# Side-chain swaps in an antibody Fv against a clostridial DUF4318 protein

A helical isoleucine, approached by both antibody chains, marked the site on the target, a DUF4318 domain-containing protein from Clostridia (possibly a single domain of it). A strand and a charged loop lay beside the helix. All structures and binding effects described here were computed, not measured, and may be mistaken.

Target sequence: MSKIVNNLLKKAFYIDLEDSLNYPSPKKICEAVTKYCIANKETFEIIKSSTPVTFRLDNTLYEATVGMARGGYILHCKEI

Starting Fv: VH: EVQLLESGGGLVRPGGSLRLSCAASEFILRKNAIVWVRQAPGKGLEWVSAIYPYAGLTYYADSVKSRFTISRDNSKNTLYLQMNSLRAEDTAVYYCARLAIKRGNALDLWGRGTLVTVSS VL: QSVLTQPPSVSAAPGQKVAVSCSGSSSIIEKYDVSWYQQLPGTAPKLLIYDNNKRASGIPDRFSGSKSGTSATLGITGLQTGDEADYYCGTFDIKRLSFVFGGGTRLTVL

A model of the two together, with the target as the first chain:
């Protein structure tokens, strides 16, 4: 079963950054998305590698934006 | 059939350049992680470079960093390895291989290889 | 940086069995899945084992894989002269987005 919630709500999740103390470059965002997808054994494709980074994960299109959590940067991945 | 086919190997002098190609059949390269692996005569396998789904993420072994560039032409479903400032230690058979994310990141598909010889 | 260590060679008679070891650090072998590759003389490598112990398509069940701690093992039973090849272990380092091979083991069937 996919970890992505049903079609009544747009799917969203967070990806931790290895360096949460510095604002991530587009390359670092793409790297974090790639590592997340590979670690979860999910097929993926980076569609847009510049800000805002856009990727497809298991046929769902997401936009990665930079947010804050616990005093550090984190990625918000939201269905679009 | 599902396959990878390398081409573009040959003899080149030290300091020269060469571009290798890796053509994919019956699967889409841009949706897959693909690597270059080389093998010097009588030696083991050495990972050289990787490209991940979409052109923005590429990685290189320290031994080739700044001299080699991996790239992909999605319209031709073909991967390239541009090799500049070639050295004798770059002499090897070069393979392209597919990294299977759903199979523990194993290299589940290999080309036949193309020989690069760097010699005076 | 992790290093995967394999014995340079192993040998056994036809019909017998052999094991090829692959050892590394806990940050690599223990953390990530191990795969095994066969390279017959003059040919490209091919995948034998993935996910530590799963056979690739078309690989006979006399080939097996296992992993315990920081060591992985490729087992071959019922040895045939056609099994004479170089064998490599490999693992993908997710942290570095790079692939790592062992040094290779030459199997001789005597």
């Amino acid at each position: 079963m996919s970890k992505i919630v049903n079609n009544l709500l747009k799917k969203a999740f967070y990806i931790d950054l290895e360096d949460s103390l510095n604002y991530p470059s587009p390359k670092k965002i793409c790297e974090a998305v790639t590592k997340y997808c590979i670690a979860n054994k999910e097929t993926f494709e980076i569609i847009k590698s510049s800000t805002p980074v856009t990727f497809r994960l298991d046929n769902t299109l997401y936009e990665a934006t930079v947010g804050m959590a616990r005093g550090g940067y984190i990625l918000h991945c939201k269905e679009i | 059939e599902v396959q990878l086919l390398e081409s573009g190997g040959g003899l080149v002098r030290p300091g020269g350049s060469l571009r290798l190609s890796c053509a994919a059949s019956e699967f889409i390269l841009r949706k897959n992680a693909i690597v270059w692996v080389r093998q010097a005569p009588g030696k083991g396998l050495e990972w050289v470079s990787a490209i991940y789904p979409y052109a923005g993420l590429t990685y290189y072994a320290d031994s080739v960093k700044s001299r080699f560039t991996i790239s992909r032409d999605n319209s031709k479903n073909t991967l390239y390895l541009q090799m500049n400032s070639l050295r004798a230690e770059d002499t090897a058979v070069y393979y392209c291989a597919r990294l299977a994310i759903k199979r523990g990141n194993a290299l589940d598909l290999w080309g036949r290889g193309t020989l690069v010889t760097v010699s005076s | 940086q992790s290093v995967l260590t394999q014995p340079p060679s192993v040998s056994a008679a036809p019909g017998q069995k052999v094991a090829v070891s692959c050892s590394g650090s806990s940050s690599i072998i223990e953390k990530y899945d191990v795969s095994w590759y066969q390279q017959l003389p003059g040919t490209a490598p091919k995948l034998l084992i993935y996910d530590n112990n799963k056979r690739a398509s078309g690989i006979p069940d006399r080939f097996s894989g296992s992993k315990s701690g920081t060591s992985a093992t490729l087992g071959i039973t019922g040895l045939q002269t056609g099994d004479e090849a170089d064998y490599y272990c490999g693992t993908f380092d997710i942290k570095r987005l790079s692939f790592v091979f062992g040094g290779g083991t030459r199997l001789t069937v005597l």

Numbering runs sequentially along each chain and follows no antibody scheme. That isoleucine was target Ile38, in a helix that also presented Glu31, Thr34, Lys35 and Ala39. The loop carried Lys41 to Thr43, and the strand Phe44 to Lys48. Each mutant was built on the best design so far and compared with it.

## 1. Heavy-chain N105F

Heavy-chain Asn105, in CDR-H3, only grazed target Ile38. The N105F mutant was predicted to bind more weakly than the starting design and was dropped. The ring packed against target Ile38 and Lys41, but other contacts disappeared, including the salt bridge from light-chain Asp51 to target Lys41. Its bulk probably displaced useful neighbours.

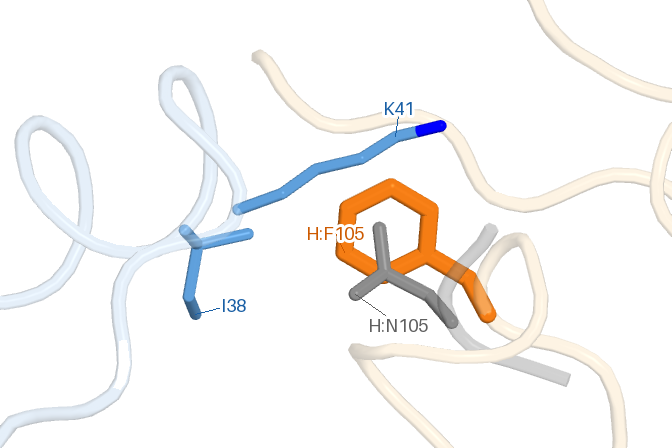
Heavy-chain N105F beside target Ile38 and Lys41, with the old side chain gray, the new one orange and target residues blue. Only one of the repeated predictions is pictured each time, with dashes for its possible hydrogen bonds; only those that persist from model to model count as bonds in the text.

## 2. Light-chain I94T

Light-chain Ile94, in CDR-L3, rested on target Lys35, Ile38 and Ala39. With I94T, predicted binding moved downward, and the swap was discarded. Threonine reached only Ala39, suggesting that a smaller, more polar side chain covered this greasy stretch of helix poorly.

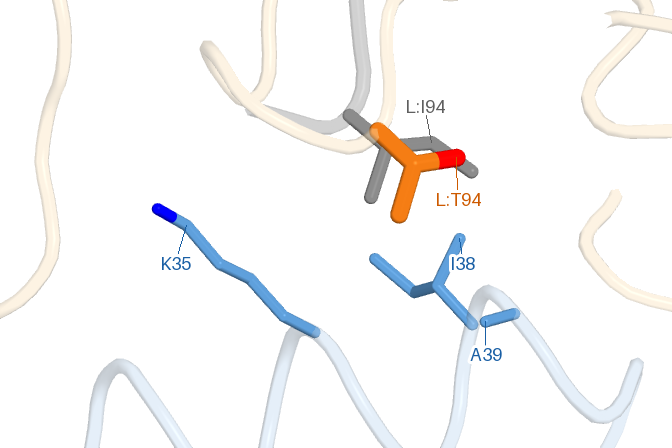
Light-chain I94T with target Lys35, Ile38 and Ala39.

## 3. Heavy-chain Y52F + Y54A

In CDR-H2, heavy-chain Tyr52 lay against target Thr34 and Ile38, and heavy-chain Tyr54 against target Ile46 and Ile47. With Y52F + Y54A, predicted binding got better, and this became the best design so far.

Phenylalanine kept the helix contacts, while alanine touched only Ile46. Heavy-chain Pro53 gained a main-chain hydrogen bond with the backbone of target Ile46. Removing a large ring may have let the loop settle against the strand, although neither swap was tested alone.

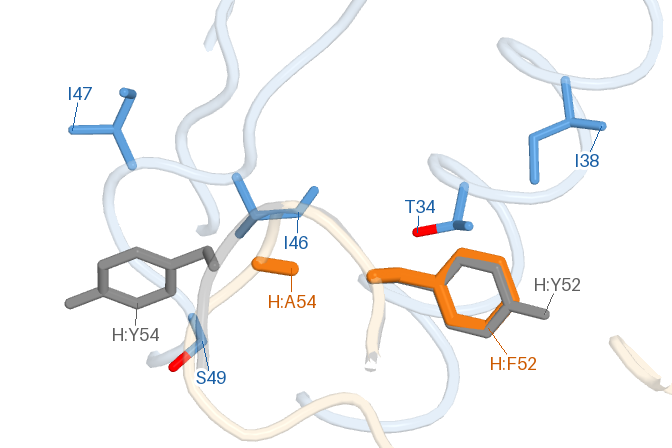
Heavy-chain Y52F + Y54A with target Thr34, Ile38, Ile46, Ile47 and Ser49.

## 4. Light-chain K95P

Light-chain Lys95, in CDR-L3, hydrogen-bonded to target Lys35 through its backbone. The prediction for K95P was essentially no change in binding, so lysine stayed. Proline preserved the bond, which suggested that the side chain mattered little here.

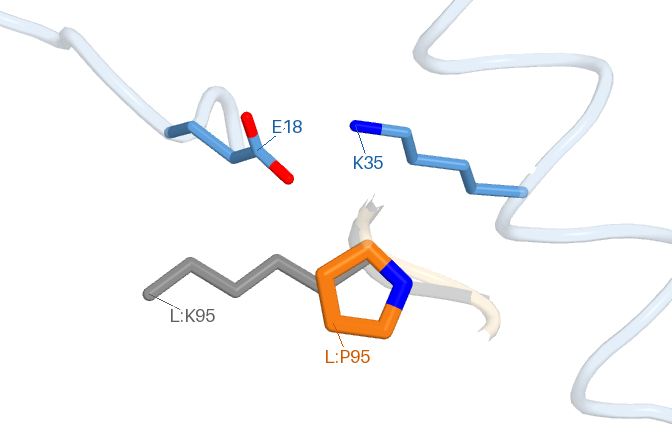
Light-chain K95P with target Glu18 and Lys35.

## 5. Light-chain L97N

Light-chain Leu97, also in CDR-L3, packed against target Thr34 and Lys35. L97N counted as a heavy loser for predicted binding and was rejected. Asparagine scarcely reached Lys35, and heavy-chain Tyr59 lost its hydrogen bond to target Glu31. Leucine probably supplied a nonpolar surface that seated this part of the helix.

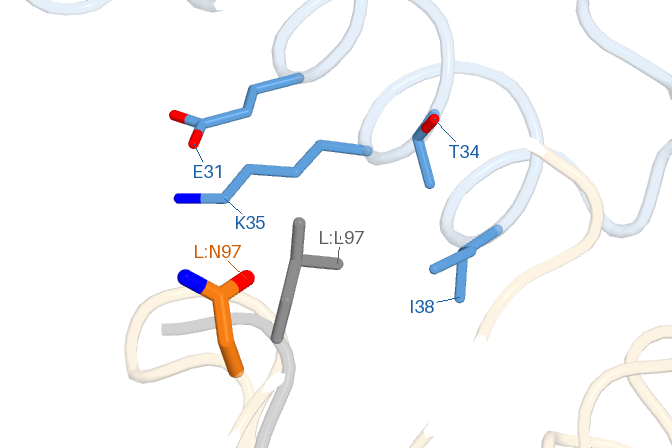
Light-chain L97N with target Glu31, Thr34, Lys35 and Ile38.

## 6. Heavy-chain I101F

Heavy-chain Ile101, in CDR-H3, touched target Ile38, Lys41 and Phe44, between helix and strand. The I101F mutant was expected to bind on par with the best design so far and was not adopted. The ring retained Ile38 and Phe44 but left Lys41. The pocket apparently accepted a larger hydrophobe without rewarding it.

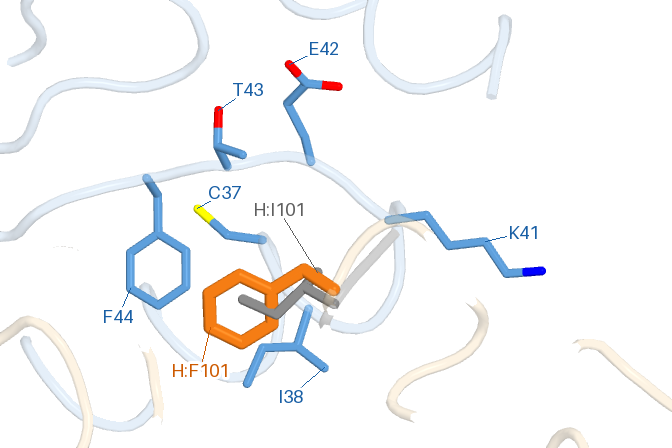
Heavy-chain I101F with target Ile38, Lys41, Phe44 and their neighbours.

## 7. Heavy-chain A54M + light-chain F92W

Heavy-chain Ala54 contacted target Ile46, and light-chain Phe92, in CDR-L3, contacted target Ile38. For this pair, predicted binding went sharply downward, and both swaps were discarded.

Tryptophan stayed on Ile38, while methionine moved to target Glu45. The backbone bond to target Ile46 passed from heavy-chain Pro53 to Ala55. Pro53 also left target Phe44, and heavy-chain Arg30 lost its salt bridge to Glu45. Either enlarged side chain could have forced this shift.

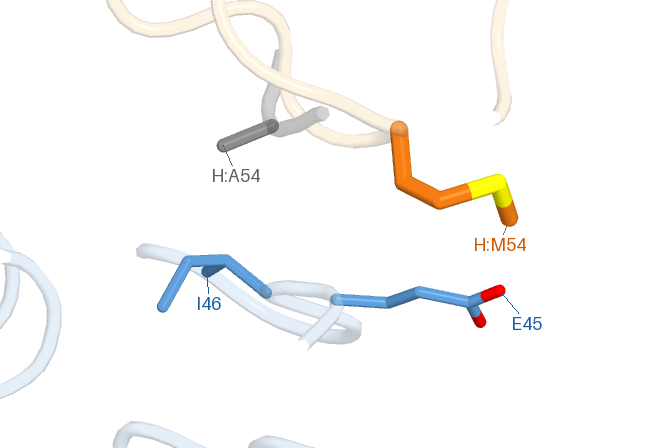
Heavy-chain A54M near target Glu45 and Ile46, with the old binder laid onto the new pose.

## 8. Heavy-chain L57D + light-chain L97K

Heavy-chain Leu57, in CDR-H2, leaned on target Thr34, and light-chain Leu97 on target Thr34 and Lys35. When it came to L57D + L97K, predicted binding got far worse, and both leucines stayed. No reliable pose emerged, so contacts could not be read. Burying charges against the helix was a plausible cause, but the blame could not be divided.

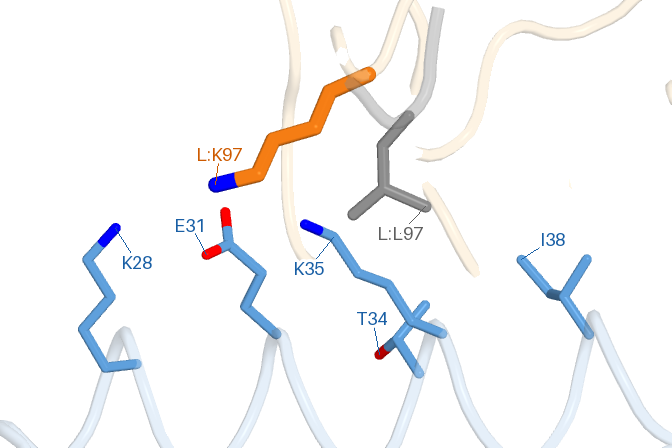
Light-chain L97K near target Glu31, Thr34, Lys35 and Ile38, with the mutant laid onto the earlier design's pose.

## 9. Light-chain F92S

Light-chain Phe92 rested its ring on target Ile38. The predicted verdict on F92S was little effect on binding, and the swap was not kept. Serine made no consistent target contact. The ring seemed dispensable, perhaps because other side chains already covered Ile38.

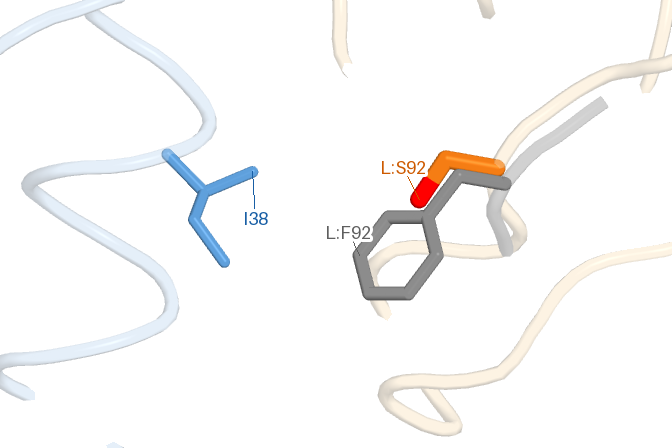
Light-chain F92S with target Ile38.

## 10. Heavy-chain P53G + I101V

Heavy-chain Pro53, in CDR-H2, packed against target Phe44 and shared a backbone hydrogen bond with target Ile46. Heavy-chain Ile101 touched target Ile38, Lys41 and Phe44. The pair was a loser for predicted binding and was set aside.

Glycine made no lasting contact, and valine kept only Ile38 and Lys41. Neither position now covered Phe44, and glycine may also have loosened the loop. New contacts nearby, such as heavy-chain Leu57 on target Cys30, apparently did not compensate.

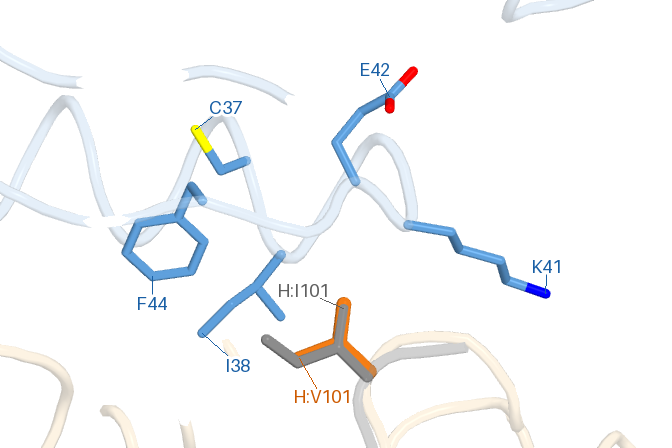
Heavy-chain I101V with target Ile38, Lys41, Phe44 and their neighbours.

## 11. Heavy-chain A55E

Heavy-chain Ala55, in CDR-H2, just brushed target Ser49, beyond the end of the strand. The A55E mutant was predicted to bind more strongly and became the best design so far. The new residue formed a backbone-mediated hydrogen bond with Ser49, which probably helped secure this edge of the interface.

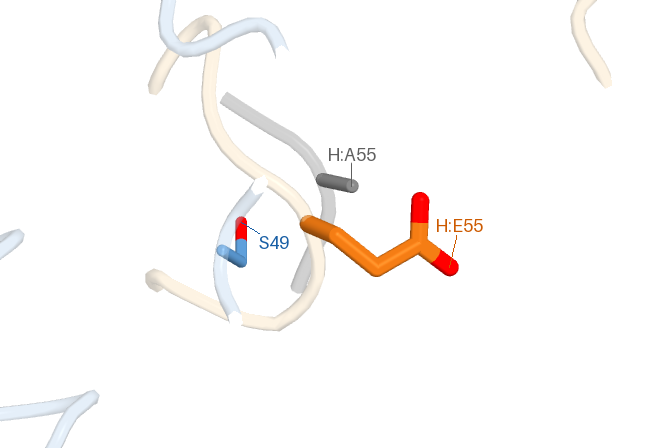
Heavy-chain A55E with target Ser49.

## 12. Heavy-chain K102R

Heavy-chain Lys102, in CDR-H3, formed a salt bridge with target Glu42 and packed against target Thr43. With K102R, predicted binding turned steeply downward, and lysine was retained. The mutant could not be placed with confidence, so no contacts explained the result. Arginine kept the charge, but its broader tip may have fitted poorly.

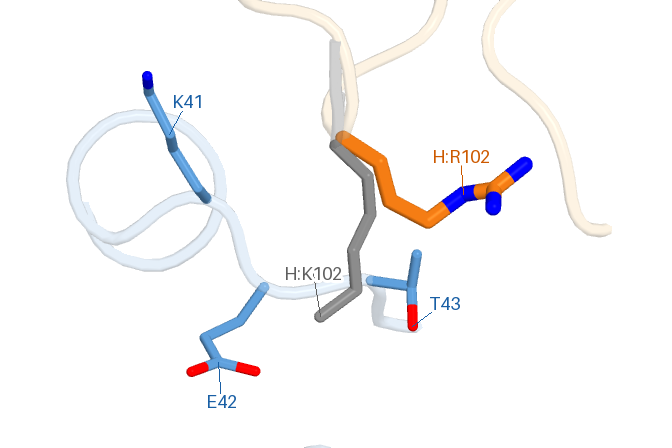
Heavy-chain K102R near target Lys41, Glu42 and Thr43, with the mutant laid onto the earlier design's pose.

## 13. Heavy-chain A54N + I101V

Heavy-chain Ala54 touched target Ile46, and heavy-chain Ile101 touched target Ile38, Lys41 and Phe44. With A54N + I101V, predicted binding improved, and both swaps were carried forward.

Asparagine hydrogen-bonded to and packed against target Glu45, while valine retained Lys41 and Phe44. Heavy-chain Glu55 took over the backbone bond to target Ile46 from heavy-chain Pro53 and packed against Ile46 and Ile47. A better polar match to the strand was a plausible reason. Valine's share remained unknown, since it had also appeared in the unfavorable mutant 10.

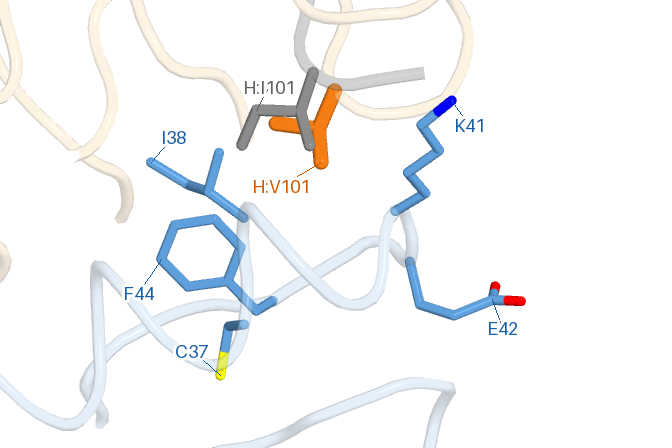
Heavy-chain I101V with target Cys37, Ile38, Lys41, Glu42 and Phe44.

## 14. Heavy-chain N105W + light-chain I94L

Heavy-chain Asn105 lay at the fringe of target Ile38, and light-chain Ile94 covered target Lys35, Ile38 and Ala39. The prediction for this pair was reduced binding, and it was dropped. Tryptophan packed against target Ile38 and Phe44, while leucine lost Ala39. As in mutants 1 and 2, added bulk or poorer coverage of the helix could have been responsible.

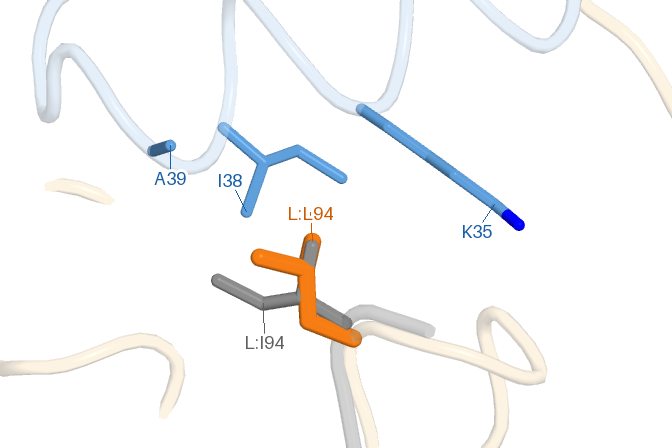
Light-chain I94L with target Lys35, Ile38 and Ala39.

## 15. Heavy-chain K31A + light-chain F92Y

Heavy-chain Lys31, in CDR-H1, formed a salt bridge with target Glu45, and light-chain Phe92 lay on target Ile38. The pair counted as a major loser for predicted binding and was rejected.

Alanine gave up the salt bridge, while tyrosine stayed on Ile38. Heavy-chain Phe52 left Ile38, heavy-chain Tyr59 lost its bond to target Glu31, and light-chain Leu97 left target Thr34. The missing charge, crowding by the added hydroxyl, or both may have unsettled the interface.

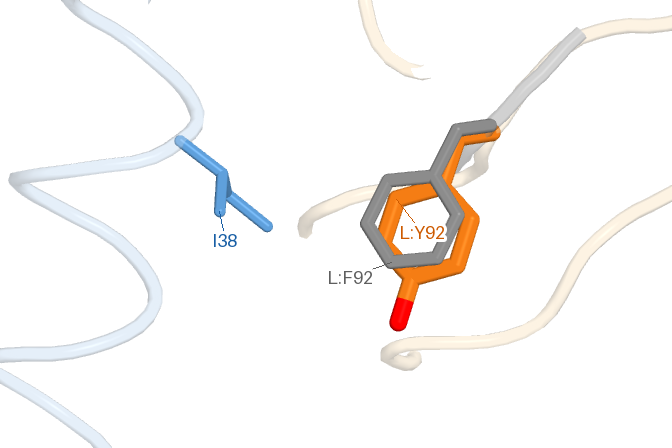
Light-chain F92Y with target Ile38.

## The resulting design

The best design overall was mutant 13, carrying heavy-chain Y52F + Y54N + A55E + I101V relative to the start. It had a confidently modelled interface and was predicted to bind far better than the starting Fv.

Final Fv: VH: EVQLLESGGGLVRPGGSLRLSCAASEFILRKNAIVWVRQAPGKGLEWVSAIFPNEGLTYYADSVKSRFTISRDNSKNTLYLQMNSLRAEDTAVYYCARLAVKRGNALDLWGRGTLVTVSS VL: QSVLTQPPSVSAAPGQKVAVSCSGSSSIIEKYDVSWYQQLPGTAPKLLIYDNNKRASGIPDRFSGSKSGTSATLGITGLQTGDEADYYCGTFDIKRLSFVFGGGTRLTVL

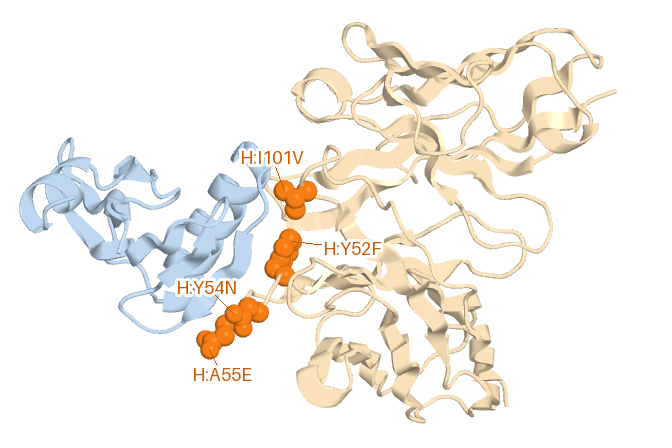
The final complex, with the target pale blue, the binder pale orange and side chains that differ from the start as orange spheres.

## What the predictions favored

Along the target helix, the predictions favored nonpolar cover: light-chain Ile94 on Lys35, Ile38 and Ala39, light-chain Leu97 on Thr34 and Lys35, and heavy-chain Phe52 on Thr34 and Ile38. Along the target strand, they favored heavy-chain Pro53 on Phe44, a compact polar residue at heavy-chain 54 facing Glu45, and heavy-chain Glu55 reaching Ile46 and Ser49. Heavy-chain 101 accepted hydrophobes of varied size against target Phe44.

The best model also paired target Glu45 with heavy-chain Arg30 and Lys31, target Lys41 with light-chain Asp33 and Asp51, and target Glu31 with heavy-chain Tyr59.

The predictions argued against polar replacements at light-chain 94 and 97, aromatic bulk at heavy-chain 105, and arginine at heavy-chain 102. Glycine at heavy-chain 53, methionine at 54, aspartate at 57, alanine at 31 and larger rings at light-chain 92 were suspect, though seen only in paired swaps.